Designing a small binder for a Chryseobacterium DUF7691 protein

An arginine stands at one edge of this binding site, where the starting binder meets it with a salt bridge, a backbone hydrogen bond and side-chain packing. It belongs to the target, a DUF7691 domain-containing protein from Chryseobacterium, and the sequence shown may be one domain of that protein. All structures and binding outcomes here come from computer prediction, not from measurement.

Target sequence: MGYSTQVILTDARKIKAIYGSKNLDYLNSLRYDEYEEYIVFLENRFDVSTGELSVKKLLENILNGDTGSQYTYLILQGQEKWARSALGTVYGYLFMDICYEFGKQINRNDDNWPMLPAHLDEIVTEYKAFFPIPFSDDWPHIFCVERHELDHYEKVFRDAILDRYPHEEDLIKDVDFIFGEARKSNLDLCFVNY

Starting binder sequence: DSSSLKELLELMQKMSDEELAVFLVEQIKRVSKELAAMSSSSDDDDSDDEIKSLRRMLFFLKFIFRFLMKNYFGFDFEDF

Here is the predicted structure of the unmutated complex.
């Protein structure tokens, strides 16, 4: 099963305002109850306790401005694999959902255009989001660029592509297109490979 | 909608680990295709709610699939 690539044009300022907002009514707008059915299924089907893995709890952590304490606690309790393989992954998916709330995709699924996020691991090694979320060893790989950083990261992406894929003119066109759209729209970028 | 999801999860509950793995691959493909078709066709508000619901379903189908593969089939998705 391969990666899916996305580039989200979104509003980092609105997304940052979610973090620590204490706006618990926002939980209801996300329909987190739909996600809880999947967690109950997981626990029943595999006869496991997911511990504190609850979509409601993860959203509350975001809204309270503290996505790190639960993750750190699980690691200190010797549950690092569970934290990295489940908690981090679900935070990544919730973060993407929030990015979509304030933006739109410009990576067309049927054409895989632009294809640039498929190379994200080769361009950047860091996990970078608009607010703190726990690190995931699995999917999604998220790399966000705020509009004041566009010049810097356009150069980073361009230089990495030219160094590694000098024959791939379409990847350079992707860099131009994606960063151009962000400038034109006065918006921010979220690159996702999930 | 809610009863449709409950029926799906009840079906999945009865499957063997191998049957569930195959089923999840097929459901991930189906939902991905539906999501792509809806994302390209409209910005209707009702369509937006359906897109959000399908995206959330896709996320959790992939999560369940990865959990199953890692913990019961011994896969490591680090270099897939």

The binder has 80 residues and three helices. Its first helix lies along the target's Glu37, Tyr38 and Phe41, and the start of its second meets that arginine, Arg45. Its third helix crosses a largely aromatic surface bordered by acidic residues. Each step makes one or more replacements in the best design so far and is compared with that design.

1. What happens with Ser53→His and Arg56→Gln, both in the binder's third helix? Together they are predicted to be harmless, but bring no gain and are not kept. Ser53 only grazes the target's Glu34, whereas histidine forms a hydrogen bond with it. Neutral Gln56 gives up the arginine's salt bridges to the target's Glu34 and Asp97, though it still rests on Tyr35 and adds a backbone hydrogen bond with Tyr93. The gains and losses may roughly cancel.

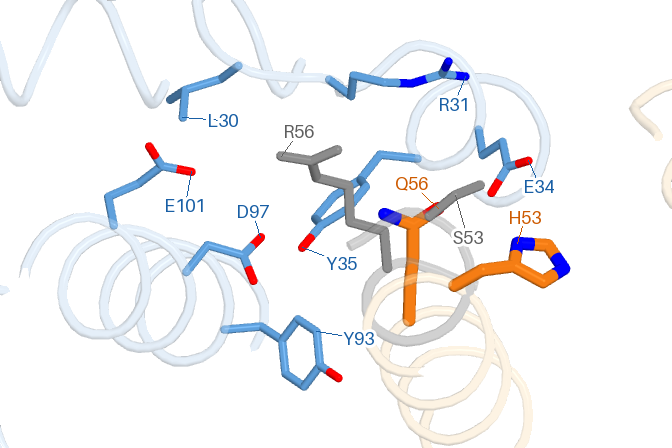
Ser53→His and Arg56→Gln near the target's Glu34, Tyr35, Tyr93 and Asp97, with old side chains in gray, new ones in orange and target residues in blue. Here and below, any dashes link polar atoms that lie close in one sampled model; only those that persist from model to model count as bonds in the text.

2. Does Lys6→Arg, in the first helix, make a difference? The design ranks about the same, so the starting binder stays. The lysine has no lasting contact with the target, while arginine forms a salt bridge with the target's Glu37. The charges match, but an exposed ion pair competes with water, which may be why it adds so little.

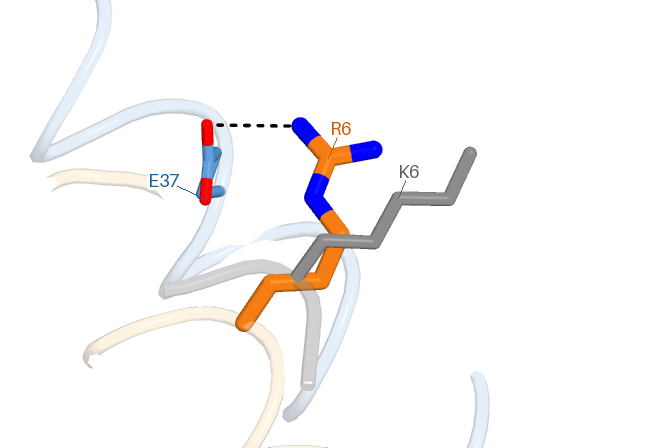
Lys6→Arg beside the target's Glu37.

3. How does the binder fare with Leu20→Asp, in the second helix? Predicted binding is far weaker, and the replacement is dropped. Leu20 packs against the target's Arg45, but with aspartate there is no reliable bound structure from which to read new contacts. An acid might seem a natural partner for arginine, yet the leucine offers a nonpolar surface. Putting a short, charged side chain in its place probably disrupts that packing or the binder's own fold.

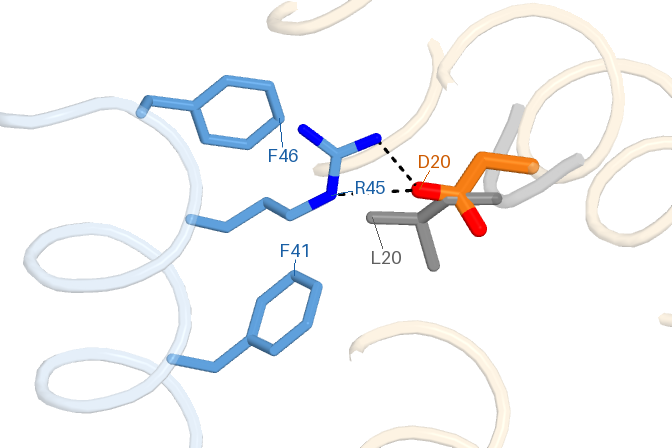
Leu20→Asp near the target's Phe41, Arg45 and Phe46.

4. What comes of Leu58→His, in the third helix? This replacement is predicted to be helpful, and the design becomes the best so far. Leucine hardly reaches Tyr194, the target's last residue, whereas histidine both packs against it and forms a hydrogen bond with it. A flat ring with polar nitrogens suits tyrosine in both respects, which likely explains the gain. Elsewhere, the binder's Ile64 picks up the target's Leu42, and its Lys70 loses a salt bridge to Asp138.

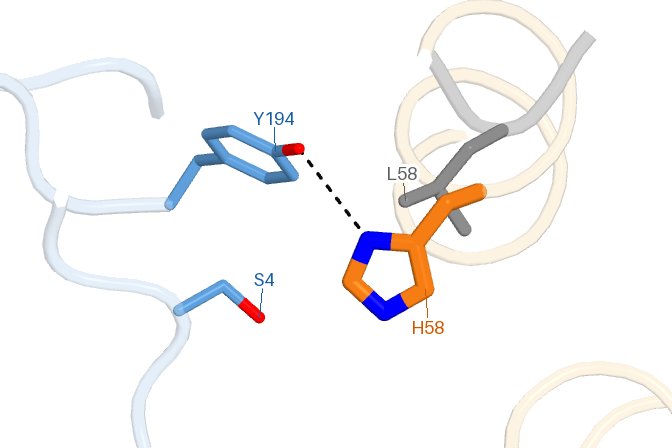
Leu58→His with the target's Ser4 and Tyr194.

5. What if Lys6→Arg is combined with Phe63→Asp and Arg66→Ile in the third helix? The design ranks far worse and is set aside. Arg6 again pairs with the target's Glu37. Phe63 packs on the target's Leu42 and Thr89, but aspartate leaves them and instead packs on and hydrogen-bonds with Tyr38. Ile66 keeps the arginine's contact with the target's Trp139 but loses its salt bridge to Asp138. The binder's Leu5 and Leu9 also come away from Tyr38. A charge in a largely nonpolar patch is a likely cause, though its effect cannot be separated from that of losing Arg66.

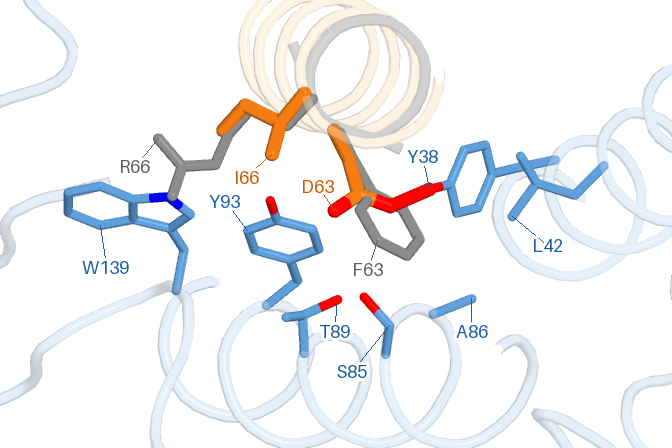
Phe63→Asp and Arg66→Ile among the target's Tyr38, Leu42, Thr89 and Trp139.

6. Does Ala36→Lys, in the second helix, change the picture? Predicted binding is essentially unchanged, and alanine stays. Both side chains touch the target's Trp113. The lysine's extra length and charge find no new partner, so there seems to be room here but little to gain from this replacement.

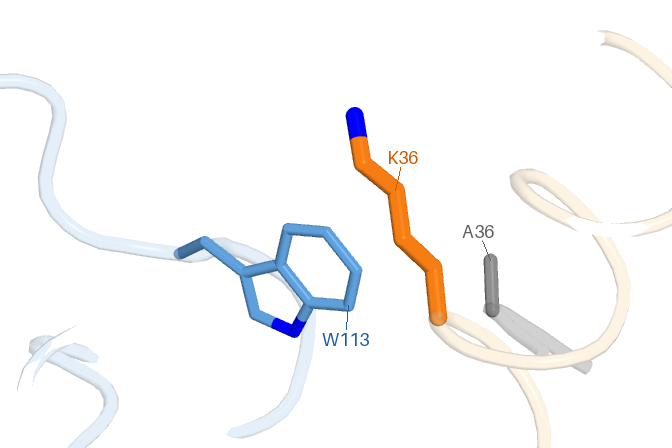
Ala36→Lys next to the target's Trp113.

7. What follows from Phe59→Leu and Phe60→Ala, neighbors in the third helix? The pair is predicted to be very harmful and is not carried forward. Leu59 still meets the target's Tyr93 and Tyr194, but trades the phenylalanine's contacts with Thr89 and Pro140 for one with Met96. Phe60 lies against the target's Tyr35, Tyr38 and Tyr93, while alanine reaches only Tyr38. Removing a large ring from among these tyrosines probably leaves a gap, although neither replacement is tested alone.

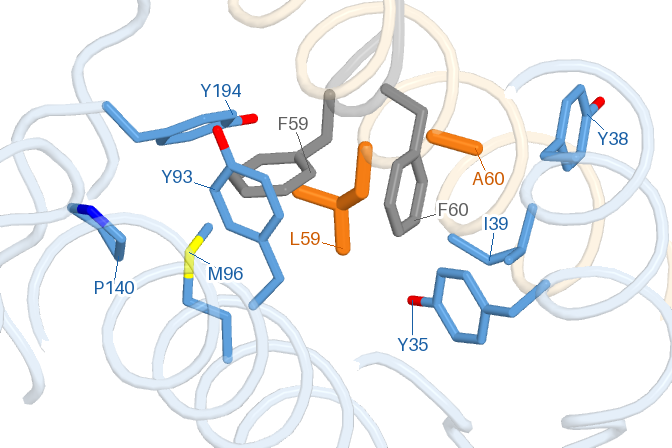
Phe59→Leu and Phe60→Ala amid the target's Tyr35, Tyr38, Tyr93, Met96 and Tyr194.

8. Where do Arg55→Glu and Arg66→Ser, both in the third helix, lead? Predicted binding is much weaker, so both arginines remain. Arg55 packs on the target's Tyr100, while glutamate finds no stable contact. Ser66 loses the salt bridge to the target's Asp138 and only brushes Trp139. The binder's His58 also leaves Tyr194 for Trp113. Arginine can lie against an aromatic ring and complement nearby acids, and the pair may fail because it removes those abilities while making the binder more negative.

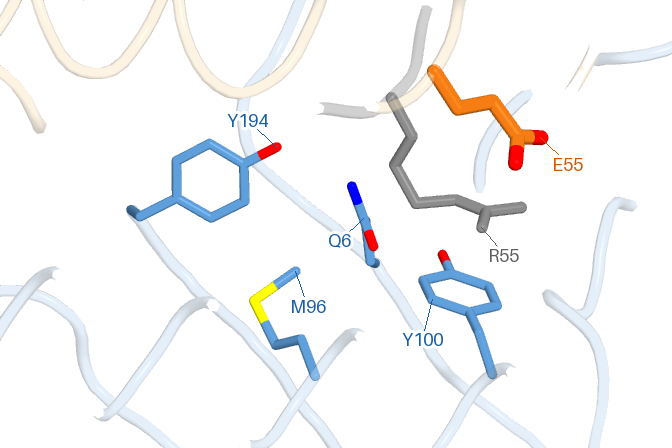
Arg55→Glu near the target's Met96, Tyr100 and Tyr194.

9. What is the effect of Ser32→Gln, in the second helix? It is predicted to be harmless, with no advantage, and is not adopted. Neither side chain stays in contact with the target, which fits the flat result. Farther away, the binder's Phe67 and Asn71 gain contacts with the target's Ser85 and Lys81, without apparent benefit.

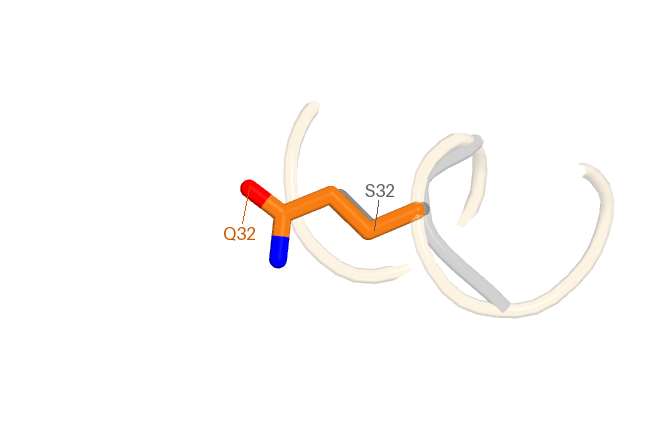
Ser32→Gln, with no target residue close enough to be drawn.

10. And Phe63→Leu, in the third helix? The design ranks level with the best so far, which keeps its phenylalanine. Leucine preserves the packing on the target's Leu42 and Thr89 and also reaches Trp139. Read alongside step 5, this suggests that the position suits a sizeable nonpolar side chain, which need not be aromatic.

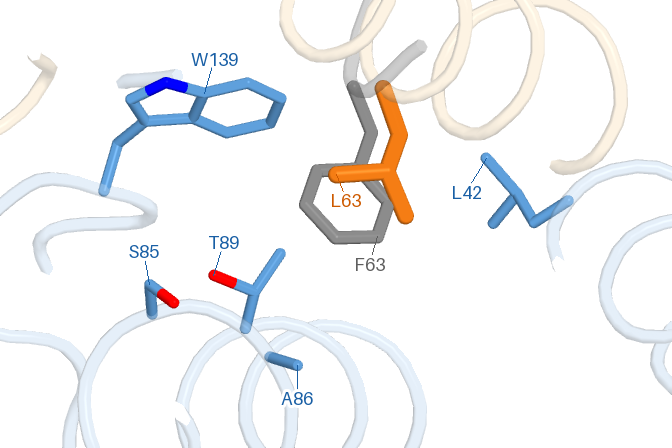
Phe63→Leu with the target's Leu42, Thr89 and Trp139.

11. What do Lys6→Arg, Phe59→Arg and, in the binder's tail, Phe77→Tyr do together? Predicted binding is stronger, and all three pass into the new best design so far. Arg6 pairs with the target's Glu37, and Tyr77, like the phenylalanine, scarcely touches Asp138. Arg59 gives up the target's Thr89 and Pro140 but still packs on Tyr93 and Tyr194. It adds packing on Met96, a backbone hydrogen bond with Tyr93 and a salt bridge to Asp97. Its long stem and charged tip suit an aromatic patch with an acid at the edge. That makes it a plausible source of the gain, especially as Arg6 alone does little in step 2, but it is never tested by itself.

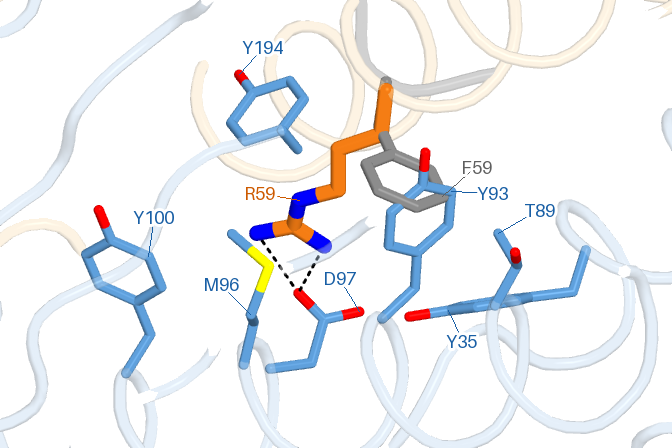
Phe59→Arg among the target's Tyr93, Met96, Asp97 and Tyr194.

12. How do Leu5→Phe in the first helix and Ser53→Arg in the third turn out? They are predicted to be strongly harmful, and neither is kept. Phe5 retains the leucine's contacts with the target's Glu37 and Tyr38 but loses Glu34. Ser53 now forms a hydrogen bond with Glu34, whereas arginine hardly touches it despite its opposite charge. The binder's Arg56 also loses its salt bridge to Asp97. These bulkier side chains may fit poorly around Glu34, though size alone is an incomplete explanation, since His53 is tolerated in step 1.

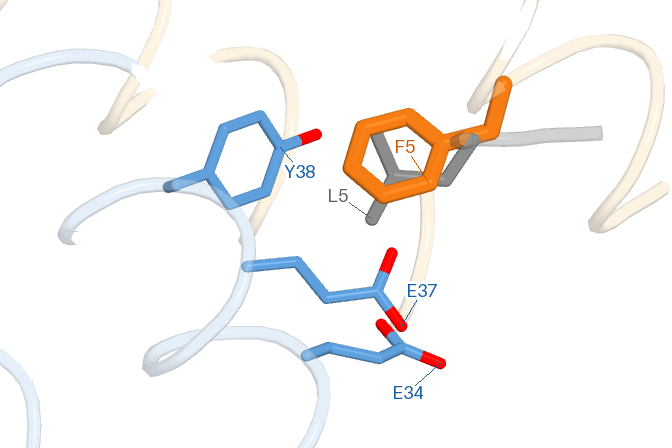
Leu5→Phe beside the target's Glu34, Glu37 and Tyr38.

13. What about Leu9→Val in the first helix, Ser32→Ala in the second and Phe80→Ala at the tail's end? This design ranks much worse and is discarded. Leu9 spans the target's Glu37, Tyr38 and Phe41, while the shorter valine reaches only Phe41. Positions 32 and 80 have no regular target contact before or after. The contacts therefore point to valine, which is also less favorable in a helix, but the alanines could affect the binder's own structure.

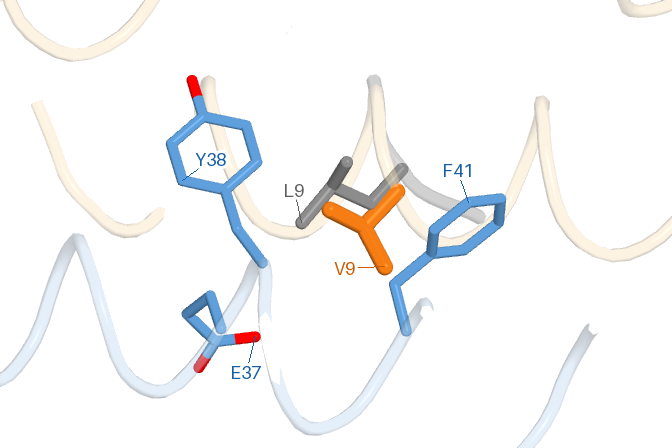
Leu9→Val facing the target's Glu37, Tyr38 and Phe41.

14. What results from His58→Ser and Arg66→Trp, both in the third helix? Predicted binding is weaker, and the best design so far stands. Ser58 keeps a hydrogen bond to the target's Tyr194 but lacks the histidine's packing. Trp66 loses the arginine's contact with the target's Trp139 and only grazes Met1. Both positions thus give up packing on an aromatic ring, and either loss could account for the decline.

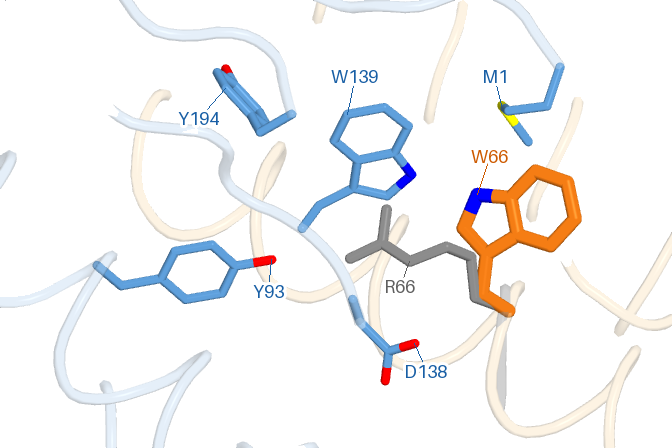
Arg66→Trp near the target's Met1, Asp138, Trp139 and Tyr194.

15. How does the design respond to Ser2→Leu in the first helix and Tyr77→Arg in the tail? It ranks better and becomes the best so far, with both replacements kept. Ser2 just skims the target's Arg31 and Glu37, whereas leucine packs on Asp33 and Glu34. Tyr77 sits loosely by the target's Asp138, but arginine forms a salt bridge with Asp121, hydrogen-bonds to the backbone of Asp137 and packs on Trp139. The binder's Arg66 also gains a hydrogen bond to the backbone of Tyr194. Both ends of the binder appear better anchored, and the credit cannot be divided between them.

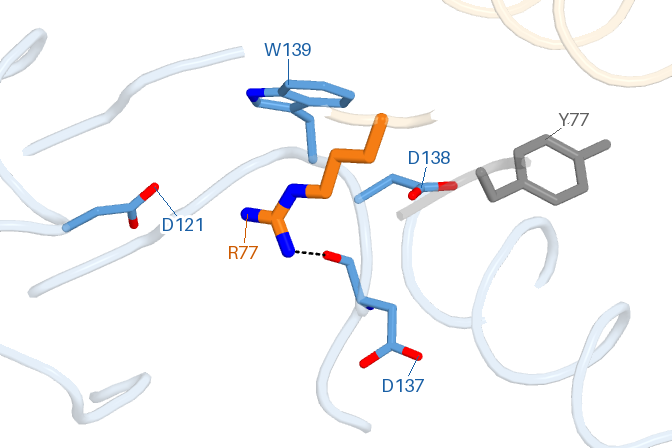
Tyr77→Arg near the target's Asp121, Asp137, Asp138 and Trp139, with the old binder laid onto the new pose.

16. Do Arg6→Lys in the first helix and Asp17→Asn in the second matter? The pair is predicted to be harmless but no improvement, and is not kept. Lysine preserves the packing and salt bridge with the target's Glu37. Asn17 turns the salt bridge with the target's Arg45 into a hydrogen bond. Each position keeps its partner, which probably explains why so little changes.

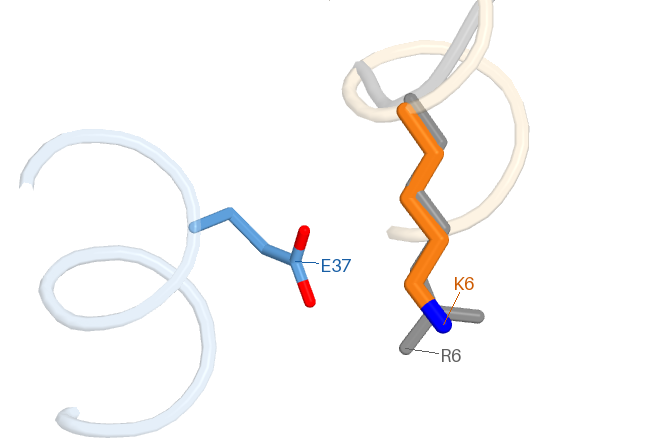
Arg6→Lys beside the target's Glu37.

The best design overall is the one from step 15. It ranks far better than the start and has a confidently predicted interface. Its differences from the starting binder are Ser2→Leu, Lys6→Arg, Leu58→His, Phe59→Arg and Phe77→Arg, the last by way of tyrosine.

Final binder sequence: DLSSLRELLELMQKMSDEELAVFLVEQIKRVSKELAAMSSSSDDDDSDDEIKSLRRMHRFLKFIFRFLMKNYFGFDREDF

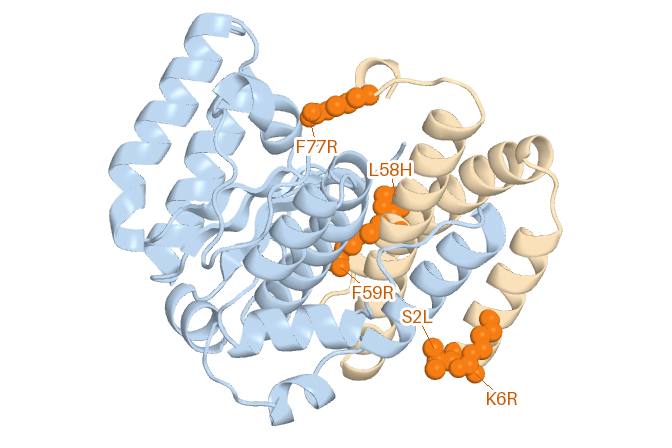
The whole final complex, with the target in pale blue, the binder in pale orange and the side chains that differ from the start as orange spheres.

Against this target, the predictions favor a nonpolar center. The binder's Leu5 and Leu9 cover the helix bearing the target's Tyr38, Leu20 rests on Arg45, and Phe60 sits among Tyr35, Tyr38 and Tyr93. Phenylalanine or leucine serves at binder position 63, against the target's Leu42 and Thr89. Phe67 and Leu68 cover the target's Phe46, though they are never varied.

Around that center, the predictions favor side chains that can both pack and make polar contacts. The clearest case is the binder's His58, against the target's Tyr194. The evidence for arginines comes from combined replacements: Arg55 meets the target's Tyr100, Arg59 meets Tyr93 and Asp97, Arg66 meets Trp139, and Arg77 meets Trp139 and Asp121. Leu2 accompanies a gain too, while binder positions 6, 17, 32 and 36 show some latitude.

The predictions argue most directly against aspartate at binder position 20. More tentatively, they argue against an acid at 55 or 63, a smaller side chain at 9 or 60, replacing Arg66, and combining Phe5 with Arg53.